User: The target is the bacterial damage-inducible protein DinB.

Target sequence: MDINDFRRLFVYDAWANHEALVALRAAEAKPPRSLQFMAHIVAAERLWLERLEQRAQTLPVWPDFTVEQCDSQAAEQSLHWKNFLEAISDAKLSSEITYTNSKGENWTSRVDDVLLHVIMHSAYHRGQVASDMRAAGFTPAHTDFIHAVRHGFVE

Starting binder sequence: SKRRLTMDDVLEFMQRTSDINDQMAAELEAVKKKMEANGYAEKDIEEREAIVAKYDAKFEALFNKFMN

This is the structural model for those sequences.
């Protein structure tokens, strides 16, 4: 995968997070698990960008956010991810970063592996949000990748 | 030597996530009709919770399959 593949996937990811939050905001009573999963998505995406930029963690990975706080984080992070991905080249994808996890263990990961993890981890948890929204009696957002492509949200 | 994921692998993952959502929607609609017919009996609420847990496990299994 090259940097253009990742830029395309992160345009999708930002759109999908936004659509999921629109649906969650429209629910009269916010399903607690749906809100927790969305908060986790935005916190995990922030943490991985902090690691990629060698900055300290600023949020717990399961923060107690309102939907408004999730919206603010998602909007800010979408811009920061776009700027990060525009600033790096294909050569950086095979480079490595080091970081310390919550257990104090040191890890080394390739940049492209980190980017893939973020995309797939967020998609996995958005699936759980859709499941929880339906179980609570609300219509989840339609965040299928092919739907985004068909409607011009992703090129 | 760990196998690298391709764009095709990512697109397959995304499609399978969509398929799981479609399967879930059908099962939740069926149990919703049952709950409405039975006045939201405890056994029907437990059935809905079991469906949610089943699909949580399917999402997790799919993610773990692609990340191994």
């Amino acid at each position: 995968m090259d940097i253009n593949d990742f830029r395309r996937l992160f345009v999708y990811d930002a759109w999908a997070n936004h659509e999921a939050l629109v649906a969650l905001r429209a629910a009269e009573a916010k399903p607690p698990r749906s809100l927790q999963f969305m908060a986790h998505i935005v916190a995990a995406e922030r943490l991985w960008l902090e690691r990629l930029e060698q900055r300290a963690q600023t949020l717990p990975v399961w923060p107690d956010f309102t939907v408004e706080q999730c919206d603010s984080q998602a909007a800010e992070q979408s811009l920061h991810w776009k700027n990060f991905l525009e600033a790096i080249s294909d050569a950086k994808l095979s480079s490595e970063i080091t970081y310390t996890n919550s257990k104090g263990e040191n890890w080394t990961s390739r940049v492209d592996d980190v980017l893939l993890h973020v995309i797939m981890h967020s998609a996995y948890h958005r699936g759980q949000v859709a499941s929880d929204m339906r179980a609570a009696g609300f219509t989840p957002a339609h965040t299928d990748f092919i739907h985004a492509v068909r409607h011009g949200f992703v090129e | 030597s760990k196998r690298r994921l391709t764009m095709d692998d990512v697109l397959e993952f995304m499609q399978r996530t969509s398929d799981i959502n479609d399967q879930m929607a059908a099962e939740l609609e069926a149990v919703k009709k049952k709950m409405e017919a039975n006045g939201y009996a405890e056994k029907d609420i437990e059935e809905r919770e079991a469906i949610v847990a089943k699909y949580d496990a399917k999402f997790e299994a799919l993610f773990n399959k692609f990340m191994n």

All structures and binding outcomes here are computed predictions, not measurements.

Is the binder variant R48F worth pursuing?

Model: No, it is predicted to bind worse. R48, in the binder's second helix, only grazes target A135, whereas phenylalanine rests against it. That closer contact does not explain the decline.

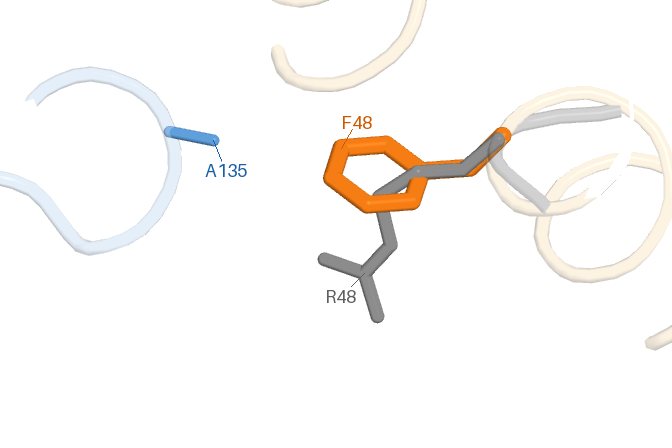
R48F near target A135, with the old binder overlaid on the new pose, the old side chain gray, the new one orange and target residues blue. Each close-up shows one of several predicted models, with close polar atoms joined by dashes; only those that persist from model to model count as bonds in the text.

User: Would R4N make the binder better?

Model: Probably not; it looks worse. Binder loop residue R4 lies against target R110, despite their like charges, and forms salt bridges with target D112 and D113. The shorter, neutral asparagine keeps no stable contact, so losing those bridges is the likely cost.

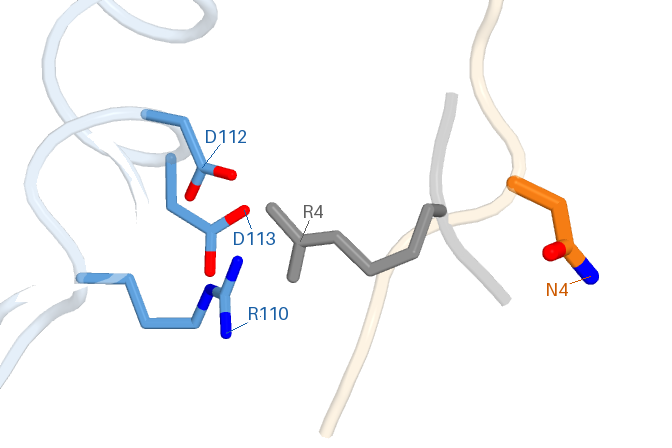
R4N with target R110, D112 and D113.

User: Is F63L bad news for binding?

Model: Yes, predicted binding is far worse. From the second helix, F63 spans target M120, H121 and Y124, while leucine reaches only M120. The salt bridge from binder D56 to target R33 also disappears. Hydrophobicity alone seems insufficient here.

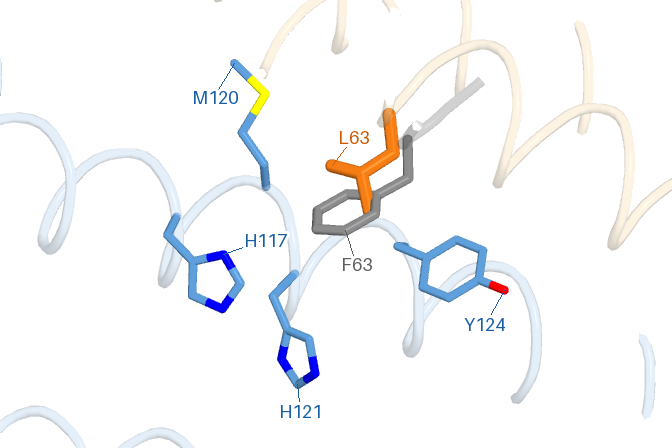
F63L with target H117, M120, H121 and Y124.

User: Choose one label for F59L: beneficial, detrimental or neutral.

Model: Neutral, by prediction, so the parent sequence keeps F59. Either side chain at this second-helix position meets target Y124, G127 and Q128, suggesting that the ring is dispensable.

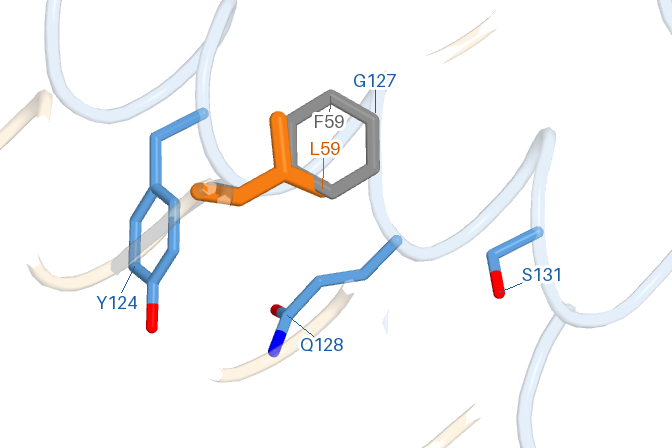
F59L with target Y124, G127, Q128 and S131.

User: Does F63N compromise binding relative to the parent sequence?

Model: Yes, modelled binding is worse. Small, polar asparagine retains target Y124 but loses M120 and H121, and binder F59 loses target Y124 and Q128. Binder N21 and R48 gain hydrogen bonds to the target backbone, apparently too little to replace the packing.

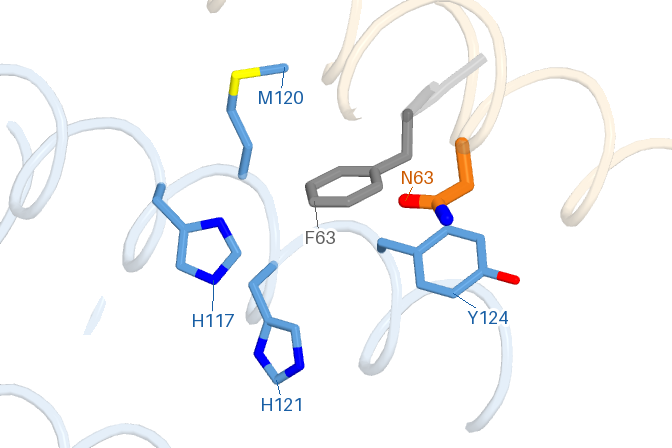
F63N with target H117, M120, H121 and Y124.

User: How does F13Y+M24K alter recognition of the target?

Model: Predicted recognition worsens sharply. In the first helix, Y13 preserves the contact with target M120, but K24 gives up methionine's contact with target S131 and finds no stable partner. Binder D56 also loses its salt bridge. Putting a charge in place of a packing side chain may be responsible, though neither mutation is tested alone.

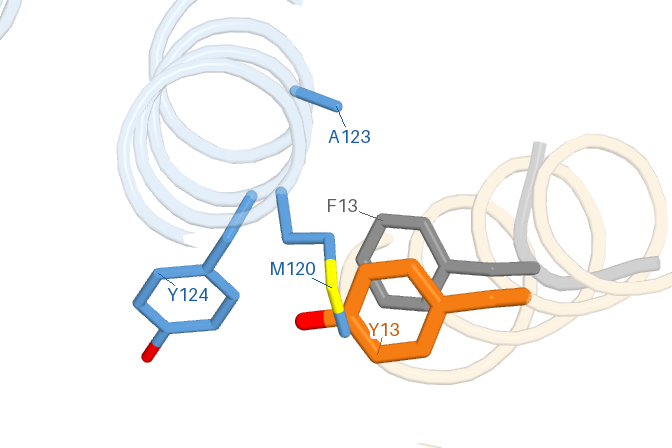
F13Y with target M120, A123 and Y124.

User: Is the E49D+K65E variant worth pursuing?

Model: Yes, it is predicted to bind better and becomes the parent sequence. Neither second-helix position holds a lasting target contact, before or after. Binder F63 gains target H117, so the effect may be indirect, but the contacts offer no clear cause or way to divide the credit.

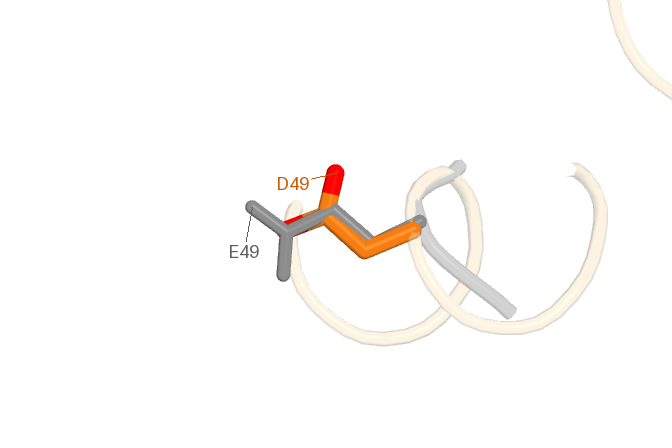
E49D, with no target residue near enough to draw.

User: Would F63M make the binder better?

Model: Probably not; the prediction is worse. Methionine keeps target H117, M120 and H121 but misses Y124, and binder F59 loses target Q128. A flexible chain seems to cover this patch less well than a flat ring.

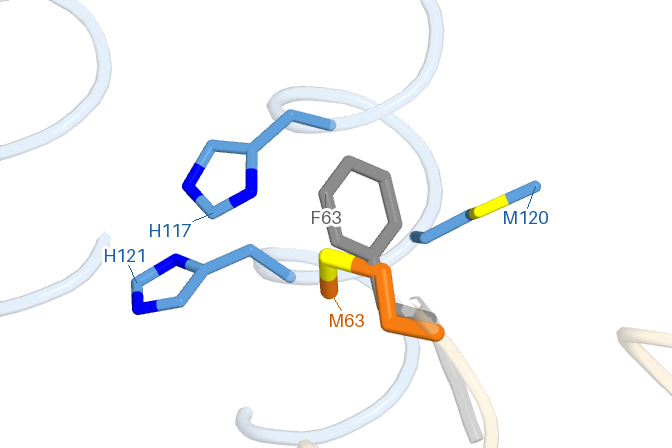
F63M with target H117, M120 and H121, the old binder overlaid on the new pose.

User: Is A25Q+F63M bad news for binding?

Model: Yes, computed binding is far worse. In the first helix, Q25 keeps alanine's contact with target R134 and adds a hydrogen bond to it, while M63 loses both target H117 and Y124. F63M alone costs less, so A25Q appears to add harm in this pairing despite its hydrogen bond.

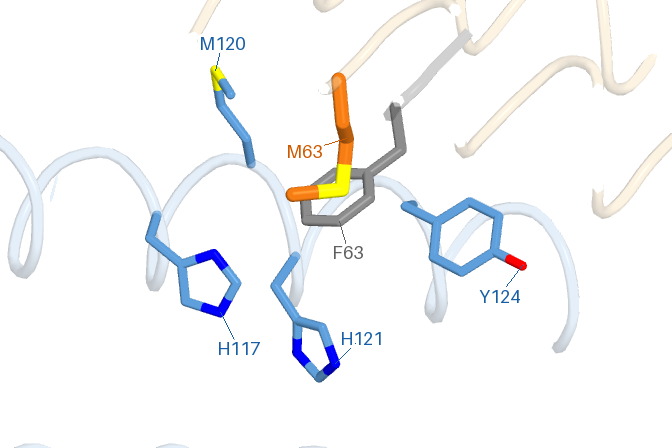
F63M with target H117, M120, H121 and Y124.

User: Is L28W beneficial, detrimental or neutral?

Model: Beneficial in the prediction, and it joins the parent sequence. Like leucine, tryptophan at this first-helix position leans on target R134 and A135. Binder N21 gains a hydrogen bond to target D144, while binder M24 and A25 lose target R134. The bulkier ring may shift how the helix sits.

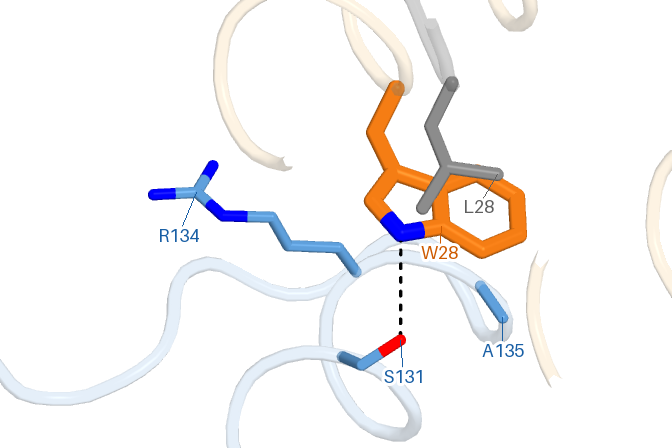
L28W with target S131, R134 and A135.

User: Does D8A+T17L compromise binding relative to the parent sequence?

Model: No, it is a predicted improvement, and both first-helix mutations carry forward. Position 8 has no stable target contact either way. T17 has none either, but L17 reaches target A123. Leucine against alanine's methyl group is a plausible hydrophobic gain, although a contribution from D8A cannot be excluded.

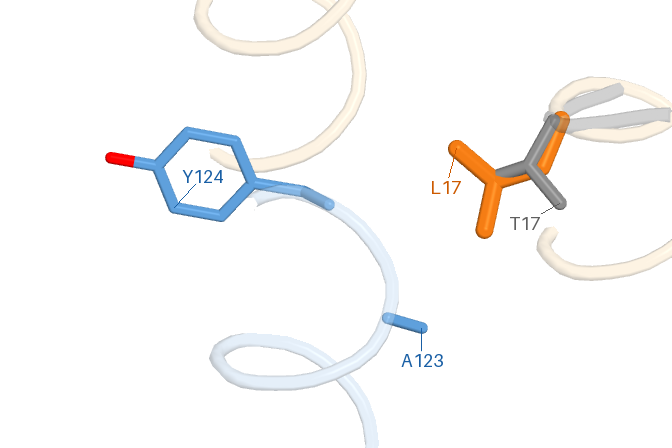
T17L with target A123 and Y124.

User: How does M14V alter recognition?

Model: Modelled recognition becomes much worse. M14 extends from the first helix to target Y12, A123 and F145, whereas valine touches only F145. Binder M7 also loses target L9, and binder V10 loses target M120. The short, branched valine probably lacks the reach this site needs.

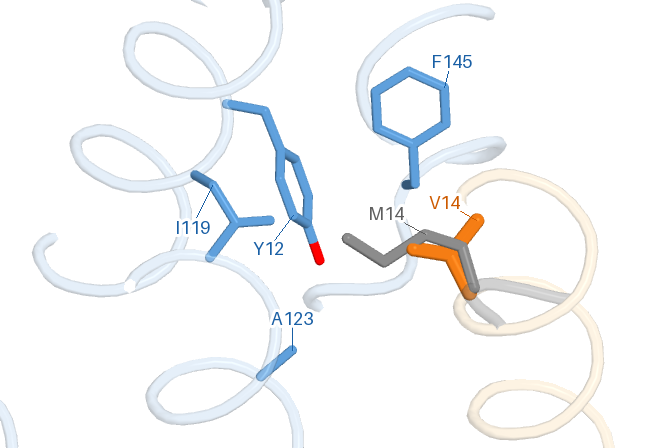
M14V with target Y12, I119, A123 and F145.

User: Is the V10K+E60K variant worth pursuing?

Model: No, it is predicted to bind far worse. In the parent sequence, first-helix V10 nestles among target M1, L9 and M120, and second-helix E60 lies against target Y124. The variant cannot be placed reliably on the target, so its contacts are unknown. Burying lysine among hydrophobic residues is a likely penalty, but the charge reversal at binder position 60 could also matter.

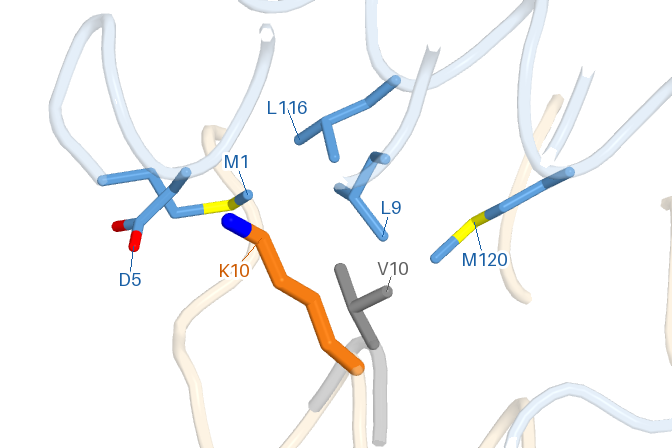
V10K with target M1, D5, L9, L116 and M120, the variant overlaid on the earlier design's pose.

User: Would L17M+F63W make the binder better?

Model: Probably not; predicted binding is about the same, and the parent sequence stays. M17 trades target A123 for Y124. W63 keeps target M120, H121 and Y124 and adds H117, which F63 does not hold in this parent sequence. A larger aromatic seems tolerated, though the two mutations could offset each other.

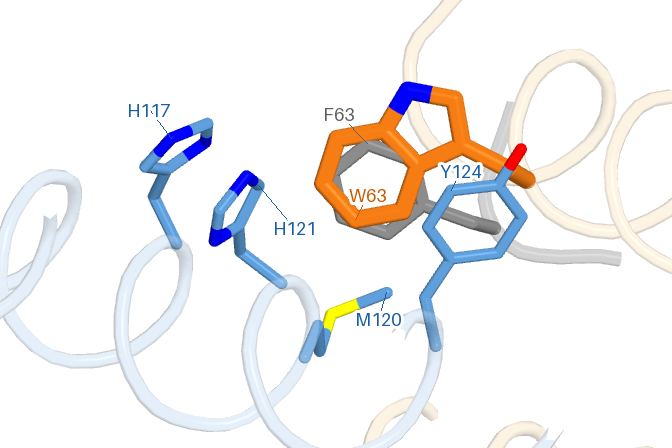
F63W with target H117, M120, H121 and Y124.

User: Is W28L bad news for binding?

Model: No, the prediction is good news, and leucine returns to the parent sequence. W28 contacts target R134 and A135, while L28 contacts S131 and R134. Binder M24 and A25 recover target R134, and binder R48 hydrogen-bonds to the backbone of target A135, although binder N21 loses its bond to target D144.

The opposite swap also helps, before D8A+T17L is present. The preference may therefore depend on the rest of the helix, or may reflect variability in the predictions.

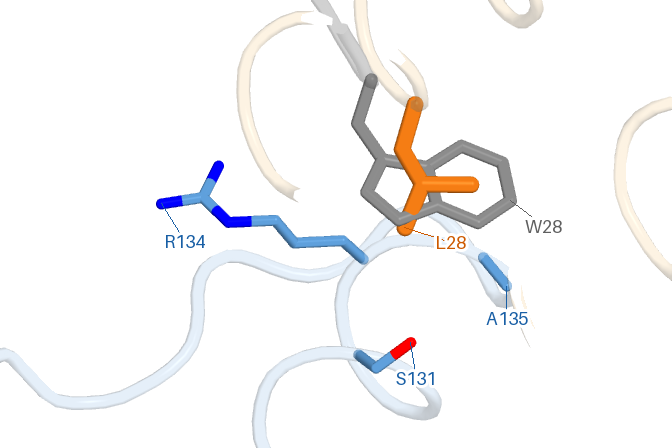
W28L with target S131, R134 and A135.

User: Which label fits S18Y+Y55L: beneficial, detrimental or neutral?

Model: Detrimental, by a large predicted margin. First-helix S18 hydrogen-bonds to target D144, while tyrosine lies against target H142 and D144 without that bond. In the second helix, L55 settles against target S131, which Y55 only brushes. Replacing a compact hydrogen bond donor with a bulky ring may be the problem, but the two effects cannot be separated.

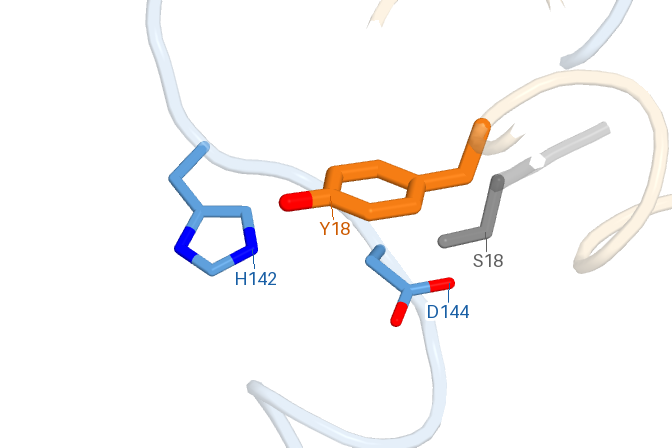
S18Y with target H142 and D144.

User: Does T6Y compromise binding relative to the parent sequence?

Model: No, it is expected to roughly match it, and T6 stays. Both side chains at this loop position only skim target M1, so the ring seems to have little to engage.

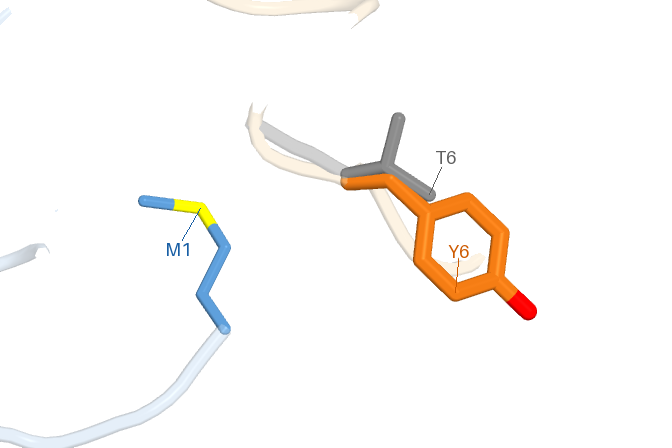
T6Y with target M1.

User: Which design is best overall?

Model: The one carrying D8A+T17L+E49D+K65E, with its original L28. It is predicted to bind far better than the start, with a confidently modelled interface.

Final sequence: SKRRLTMADVLEFMQRLSDINDQMAAELEAVKKKMEANGYAEKDIEERDAIVAKYDAKFEALFNEFMN

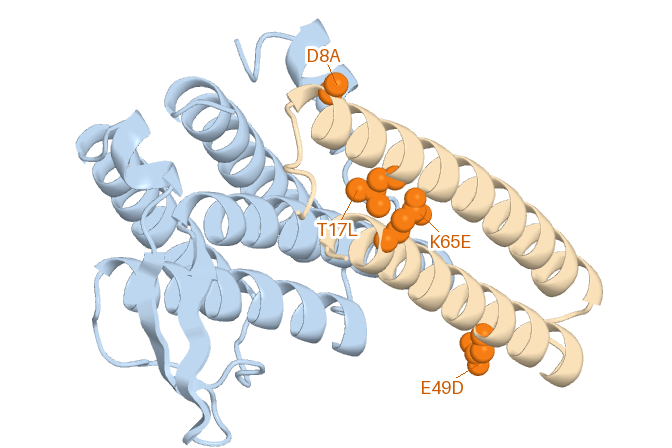
The final complex, with the target pale blue, the binder pale orange and side chains that differ from the start as orange spheres.

User: What does this target want from a binder?

Model: The predictions favor broad hydrophobic coverage of the target helix bearing H117, M120, A123 and Y124. Binder position 63 does best with an aromatic ring, and position 14 with methionine's long reach toward target Y12, A123 and F145. Binder L5, V10, F13, L17 and F66 extend this nonpolar surface, while M24 and L28 meet target S131 and R134. Binder position 59 accepts leucine or phenylalanine, and the choice between leucine and tryptophan at 28 may depend on context.

Among polar contacts, they favor a positive side chain at binder position 4, facing target D112 and D113, and possibly a small hydrogen bond donor at 18, facing target D144.

They disfavor removing the ring at binder position 63, shortening 14, or placing phenylalanine at 48. Paired mutations also caution against lysine at 10, 24 or 60, glutamine at 25 and tyrosine at 18. An added contact is no guarantee of better predicted binding, particularly when existing packing is lost alongside it.